The binder covers a surface of β-strands and adjoining loops on the target, a DUF306 domain-containing protein from a Gammaproteobacteria bacterium. The starting design is a 63-residue minibinder with three helices. No experiment stands behind the structures or binding outcomes described here; all are computed predictions.

Target sequence: MIRYFCFSLLLFFCLNINASSLSNKSIICSTNKFTVKGGFVFTSDNTLDRYNILLNLDTGKQYIKKSSHCYTLINNEYAITEKSIDKGCGKPNSYIDSNSLEYMMLFDEYMLSANCSLFDGDLIEAINNSLIK

Starting design: MSPEDRRRLIRALEALEELQYEAYAGEISPAETKERLAEIRAVVEELRPEFLDQVDEFFEVKQ

Helices 1 and 3 meet target F107 and its neighbours, including the acidic D108 and E109. Binder Y24, helix 2 and the C-terminal tail cover a second patch around target L55 and L57. Below, residues belong to the binder unless marked as the target's. Each variant is built on and compared with the current lead, initially the starting design.

## Variant 1

With I10W+Y21F+R48Q, binding is expected to stay about level with the starting design, which remains the current lead. In helix 1, W10 reaches target E109 as well as Y110, and F21 keeps the tyrosine's contacts with target K33 and F34. In the loop before helix 3, Q48 gives up the salt bridge to target D108. Gains and losses may offset each other.

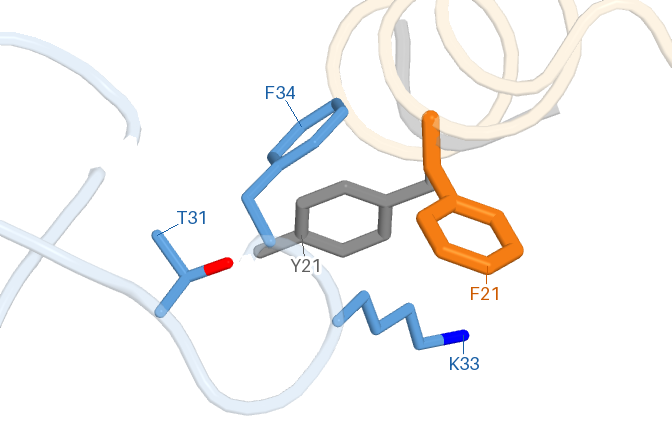
Y21F beside target T31, K33 and F34, with the old side chain gray, the new one orange and target residues blue. Here and below, any dashes link polar atoms that lie close in one sampled model; some don't hold up in repeat predictions, and the text doesn't count them.

## Variant 2

For L13Y+Y24H+K34L, the model expects binding to fall, and the swaps are dropped. Y13 in helix 1 trades target Y110 for M111. H24 hydrogen-bonds to target Q62 through its side chain instead of its backbone, and lacks the tyrosine's bonds to the target backbone at I53 and L55. L34 in helix 2 still touches target L57 but cannot form the salt bridge to target D58. Any of these changes could contribute.

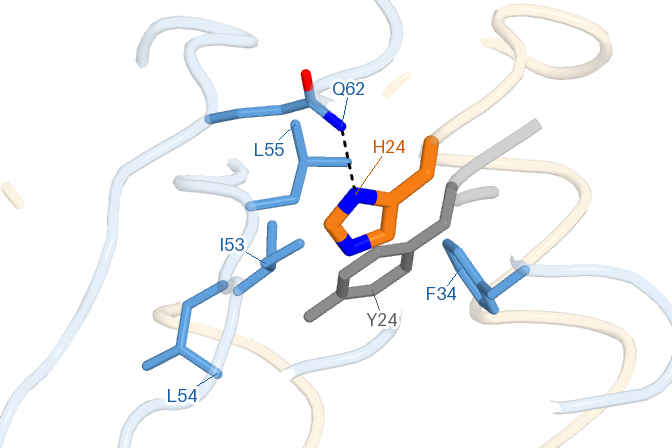
Y24H among target F34, I53, L54, L55 and Q62.

## Variant 3

L13M+L16F+Y24H gives a predicted tighter binder, which becomes the current lead. Flexible M13 retains target F107 and Y110. F16 in helix 1 reaches target L112, where leucine had no lasting contact, although F58 loses that same partner. H24 again lacks the bonds to the target backbone, but now bonds to target Q62 through both side chain and backbone. Since Y24H also appears in variant 2, it does not decide the outcome alone.

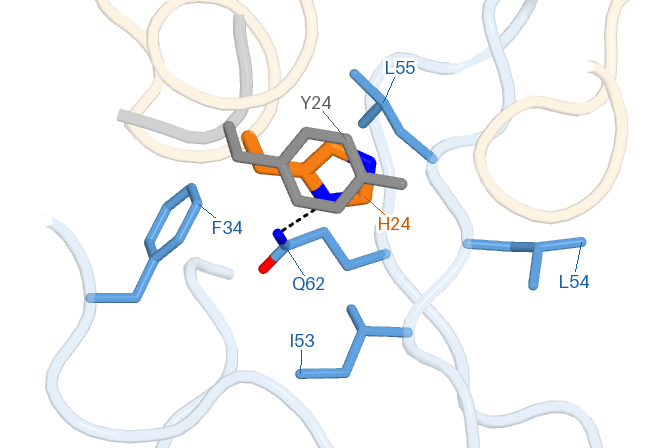
Y24H with target F34, I53, L54, L55 and Q62.

## Variant 4

Checked in silico, E14F+E17F+K34L looks like a large downgrade and is discarded. In helix 1, F14 stays against target Y110, while F17 meets target F107 and L112 but loses the glutamate's hydrogen bond to target Y110. The salt bridge to target D58 also goes, and the binder shifts position. Added hydrophobic bulk seems a poor substitute for these polar links.

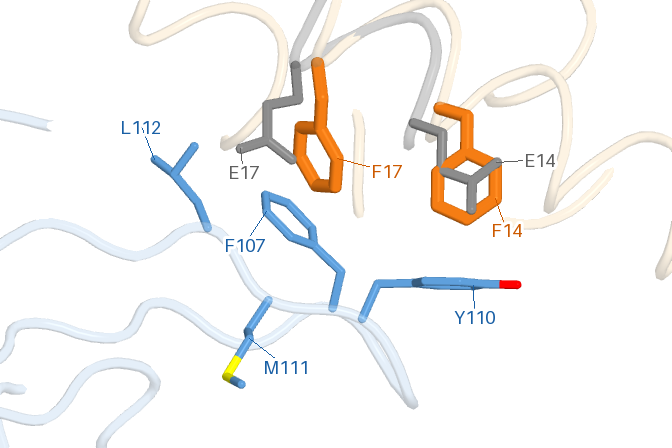
E17F and E14F near target F107, Y110, M111 and L112.

## Variant 5

Once R48Q is made alone, binding is expected to decrease sharply, so arginine stays. Neutral glutamine loses the salt bridge to target D108, while I10 parts from target E109 and F16 from target L112. The charge pair appears to anchor this design. The same swap is tolerated in variant 1, perhaps because of its companions or the different background.

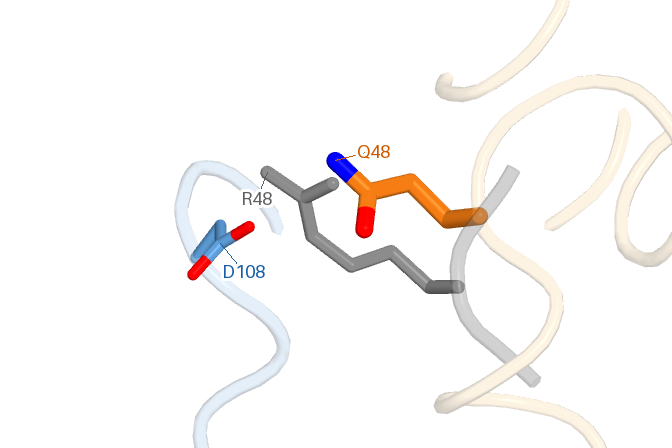
R48Q beside target D108.

## Variant 6

For K62Y, the model expects binding to hold, and the current lead stands. This tail residue goes from grazing target D58 to resting against it. An aromatic ring probably gains little from a small, charged loop residue.

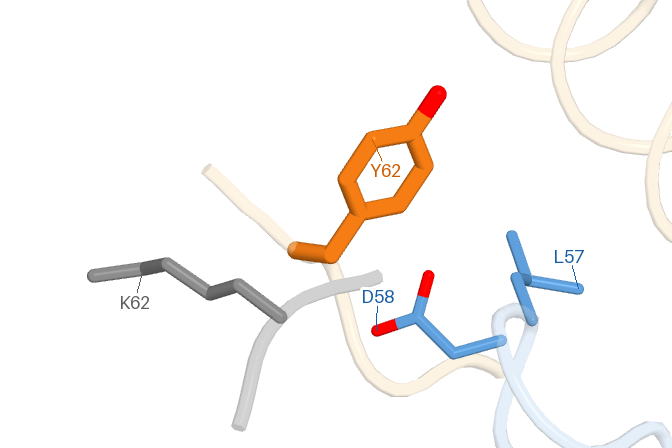
K62Y near target L57 and D58.

## Variant 7

The Y21I+E57Q variant is a predicted tighter binder and takes over as the current lead. The smaller I21 no longer consistently touches target K33 or F34. In helix 3, Q57 exchanges a salt bridge with target R50 for a hydrogen bond to target N52, and neighbouring F58 gains target M105. Helix 3 may sit better as a result, but neither swap is tested alone.

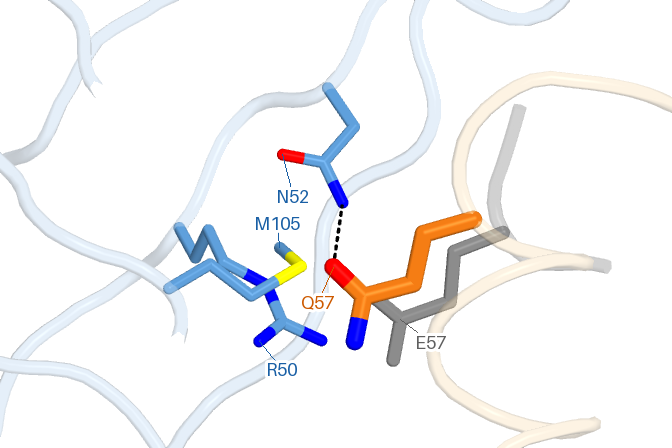
E57Q with target R50, N52 and M105.

## Variant 8

In silico, I10V+E17M+R48G looks like a downgrade and is not kept. V10 touches target F107 instead of E109. M17 finds target M105, M111 and S113 but gives up the hydrogen bond to target Y110. G48 loses target D108, and R6 switches its salt bridge there from target E109. The new contacts apparently do not repay the lost ones.

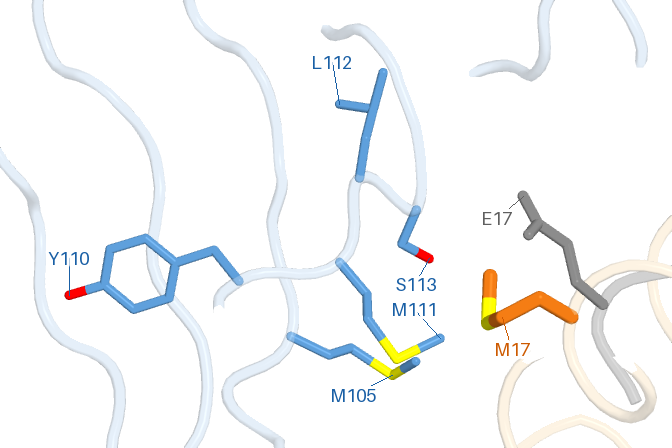
E17M among target M105, Y110, M111, L112 and S113.

## Variant 9

With T33Y+K34E+Q54H, binding is expected to decrease greatly, and the swaps are dropped. The binder cannot be placed reliably, so only the old contacts offer clues. T33 and K34 lie against target L57, where tyrosine may be too bulky and glutamate may repel target D58. Q54 in helix 3 fits among target N93, M105 and F107 and bonds to the target L106 backbone, a geometry histidine may not match.

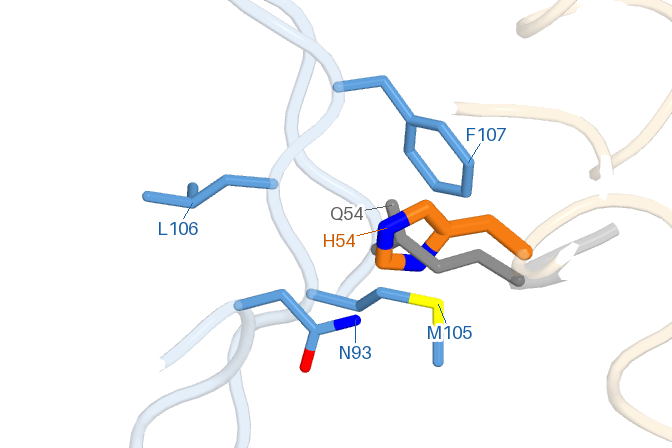
Q54H laid onto the earlier design's pose, with target N93, M105, L106 and F107.

## Variant 10

For Q54E+D56Y+E60D, the model expects binding to fall, leaving the current lead in place. E54 lacks an amide donor and loses the bond to the target L106 backbone. It bonds to target N93 instead, but brings negative charge near target E82. Y56 only brushes target L54, as aspartate did, and D60 preserves the tail's hydrogen bonds. Position 54 is therefore the likeliest cause, though it is not isolated.

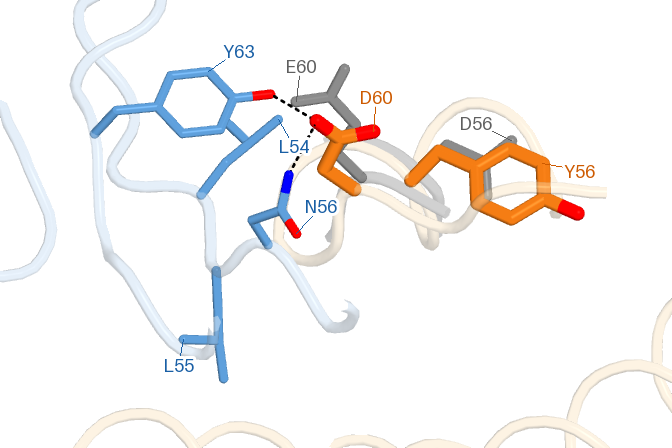
E60D and D56Y near target L54, L55, N56 and Y63.

## Variant 11

Q20K+L37Q+V61E yields a far looser binder in the model and is set aside. No dependable arrangement of the complex emerges. In the current lead, Q20 in helix 1 hydrogen-bonds to target K37, which a lysine would probably repel. V61 rests on target L57 and L37 lies at its edge, so polar replacements may spoil that hydrophobic contact.

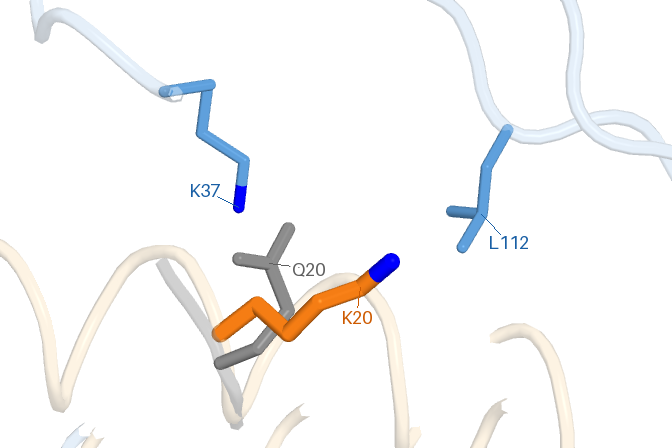
Q20K laid onto the earlier design's pose, with target K37 and L112.

## Variant 12

Checked computationally, F51H looks like a severe downgrade, so phenylalanine stays. F51 in helix 3 lies against target F107 and D108, whereas the variant has no trustworthy docked position. The smaller, more polar histidine presumably makes a poor partner for the target's phenyl ring.

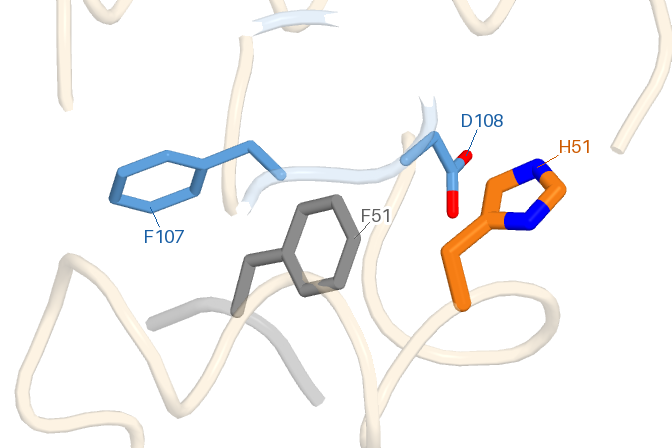
F51H laid onto the earlier design's pose, with target F107 and D108.

## Variant 13

Once E27R is introduced, binding is expected to increase, and this variant becomes the current lead. The position lies in the loop between helices 1 and 2. Neither side chain holds a contact with the target, so the contacts do not explain the gain. Reversing the charge might act through longer-range electrostatics or the binder's own fold.

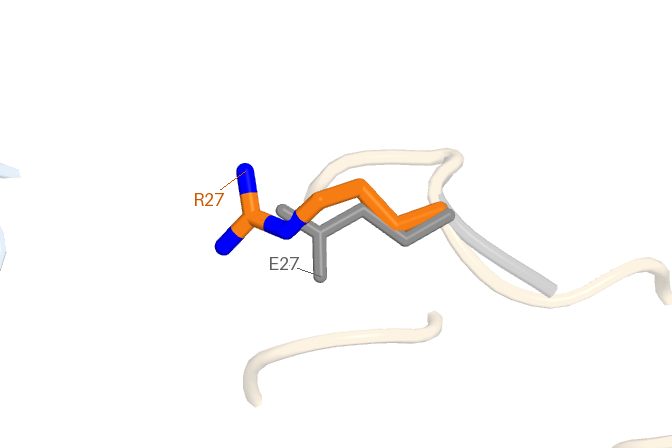
E27R, with no target residue close enough to be drawn.

## Variant 14

For F51H, now made alongside R27, the model again expects binding to fall steeply, and the swap is rejected. H51 lets go of target F107 and D108. The binder moves, with R6 leaving target E109 for F107 and M13 reaching target L55. This suggests that F51 helps set the binder's orientation.

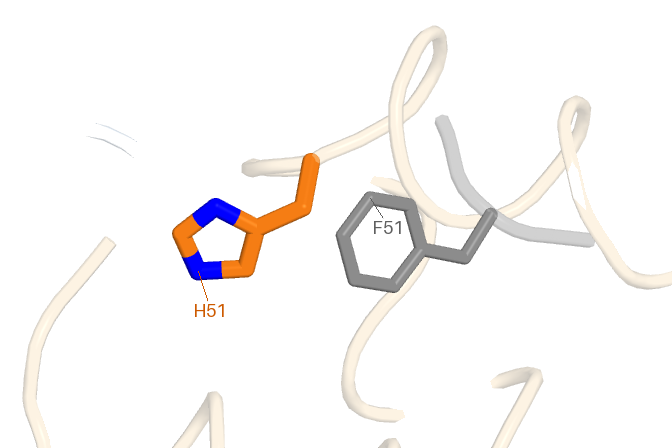
F51H with the old binder laid onto the new pose and no target residue close enough to be drawn.

## Variant 15

H24F+R48K+E60N produces a far looser predicted binder and is not carried forward. F24 spreads onto target V36, L54 and Q62. K48, though still positive, scarcely reaches target D108, suggesting that arginine's length or head group matters. N60 keeps the backbone pairing with target L55 but loses the bonds to target N56, L57 and Y63. The cost cannot be assigned to one swap.

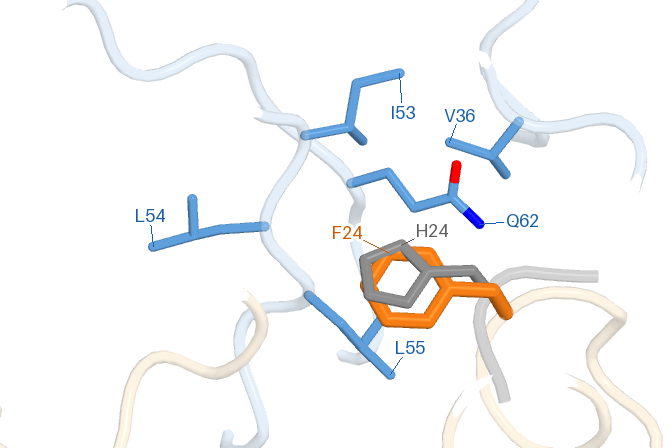
H24F among target V36, I53, L54, L55 and Q62.

## Variant 16

In silico, D53N looks like a wash, and the current lead is retained. In helix 3, asparagine turns a close approach of like charges into a hydrogen bond with target E82. The tidier chemistry brings no clear benefit, perhaps because the original repulsion is weak.

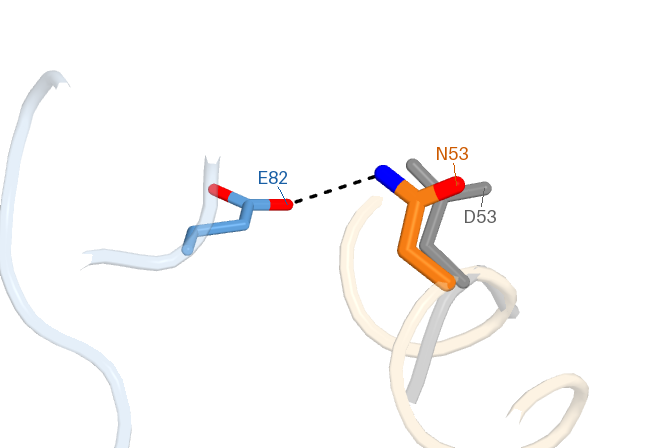
D53N beside target E82.

## Variant 17

With H24S, binding is expected to decrease sharply, so histidine stays. Serine keeps the backbone hydrogen bond to target Q62 but no longer covers target I53 and L55, and E60 loses its bond to target N56. Because this swap stands alone, it suggests that the ring's contact with the target strand is important.

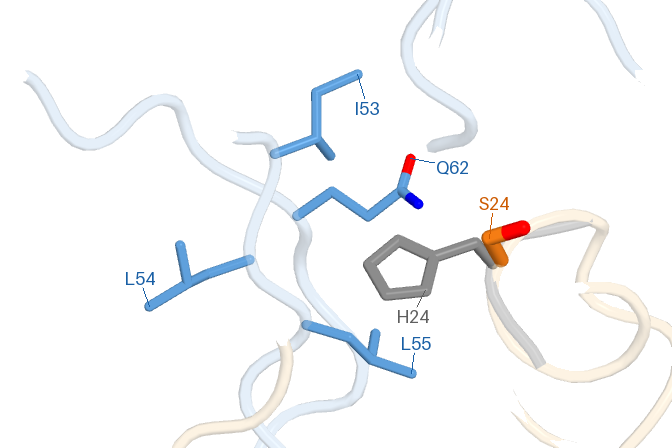
H24S with target I53, L54, L55 and Q62.

## What the predictions favor

The best design overall is variant 13, which carries L13M+L16F+Y21I+Y24H+E27R+E57Q. It is predicted to bind far better than the starting design, with a confidently modelled interface.

Final design: MSPEDRRRLIRAMEAFEELQIEAHAGRISPAETKERLAEIRAVVEELRPEFLDQVDQFFEVKQ

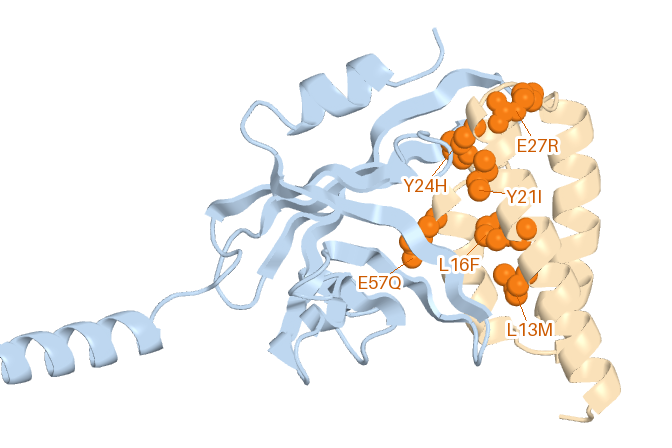
The final complex, with the target pale blue, the binder pale orange and side chains that differ from the start as orange spheres.

Single swaps give the firmest guidance. The predictions favor phenylalanine at 51 against target F107, arginine at 48 paired with target D108, and a ring at 24 over target I53 and L55, although histidine, tyrosine and phenylalanine are never compared there in isolation. They also prefer arginine to glutamate at 27, away from direct contact. The swaps at 53 and 62 make little difference.

Combined swaps point more tentatively to hydrophobic side chains at 13 and 16, facing target F107, Y110 and L112, and to I21 together with Q57. They also support keeping E17 bonded to target Y110, Q20 to target K37, K34 to target D58 and Q54 to the target L106 backbone. At the second patch, the favored design pairs E60 with the target backbone and holds T33 and V61 against target L57.

The predictions argue against shrinking position 24, making 51 polar, replacing R48 or trading polar links for hydrophobic bulk. They also caution against adding positive charge beside target K37 or negative charge beside target D58 or E82.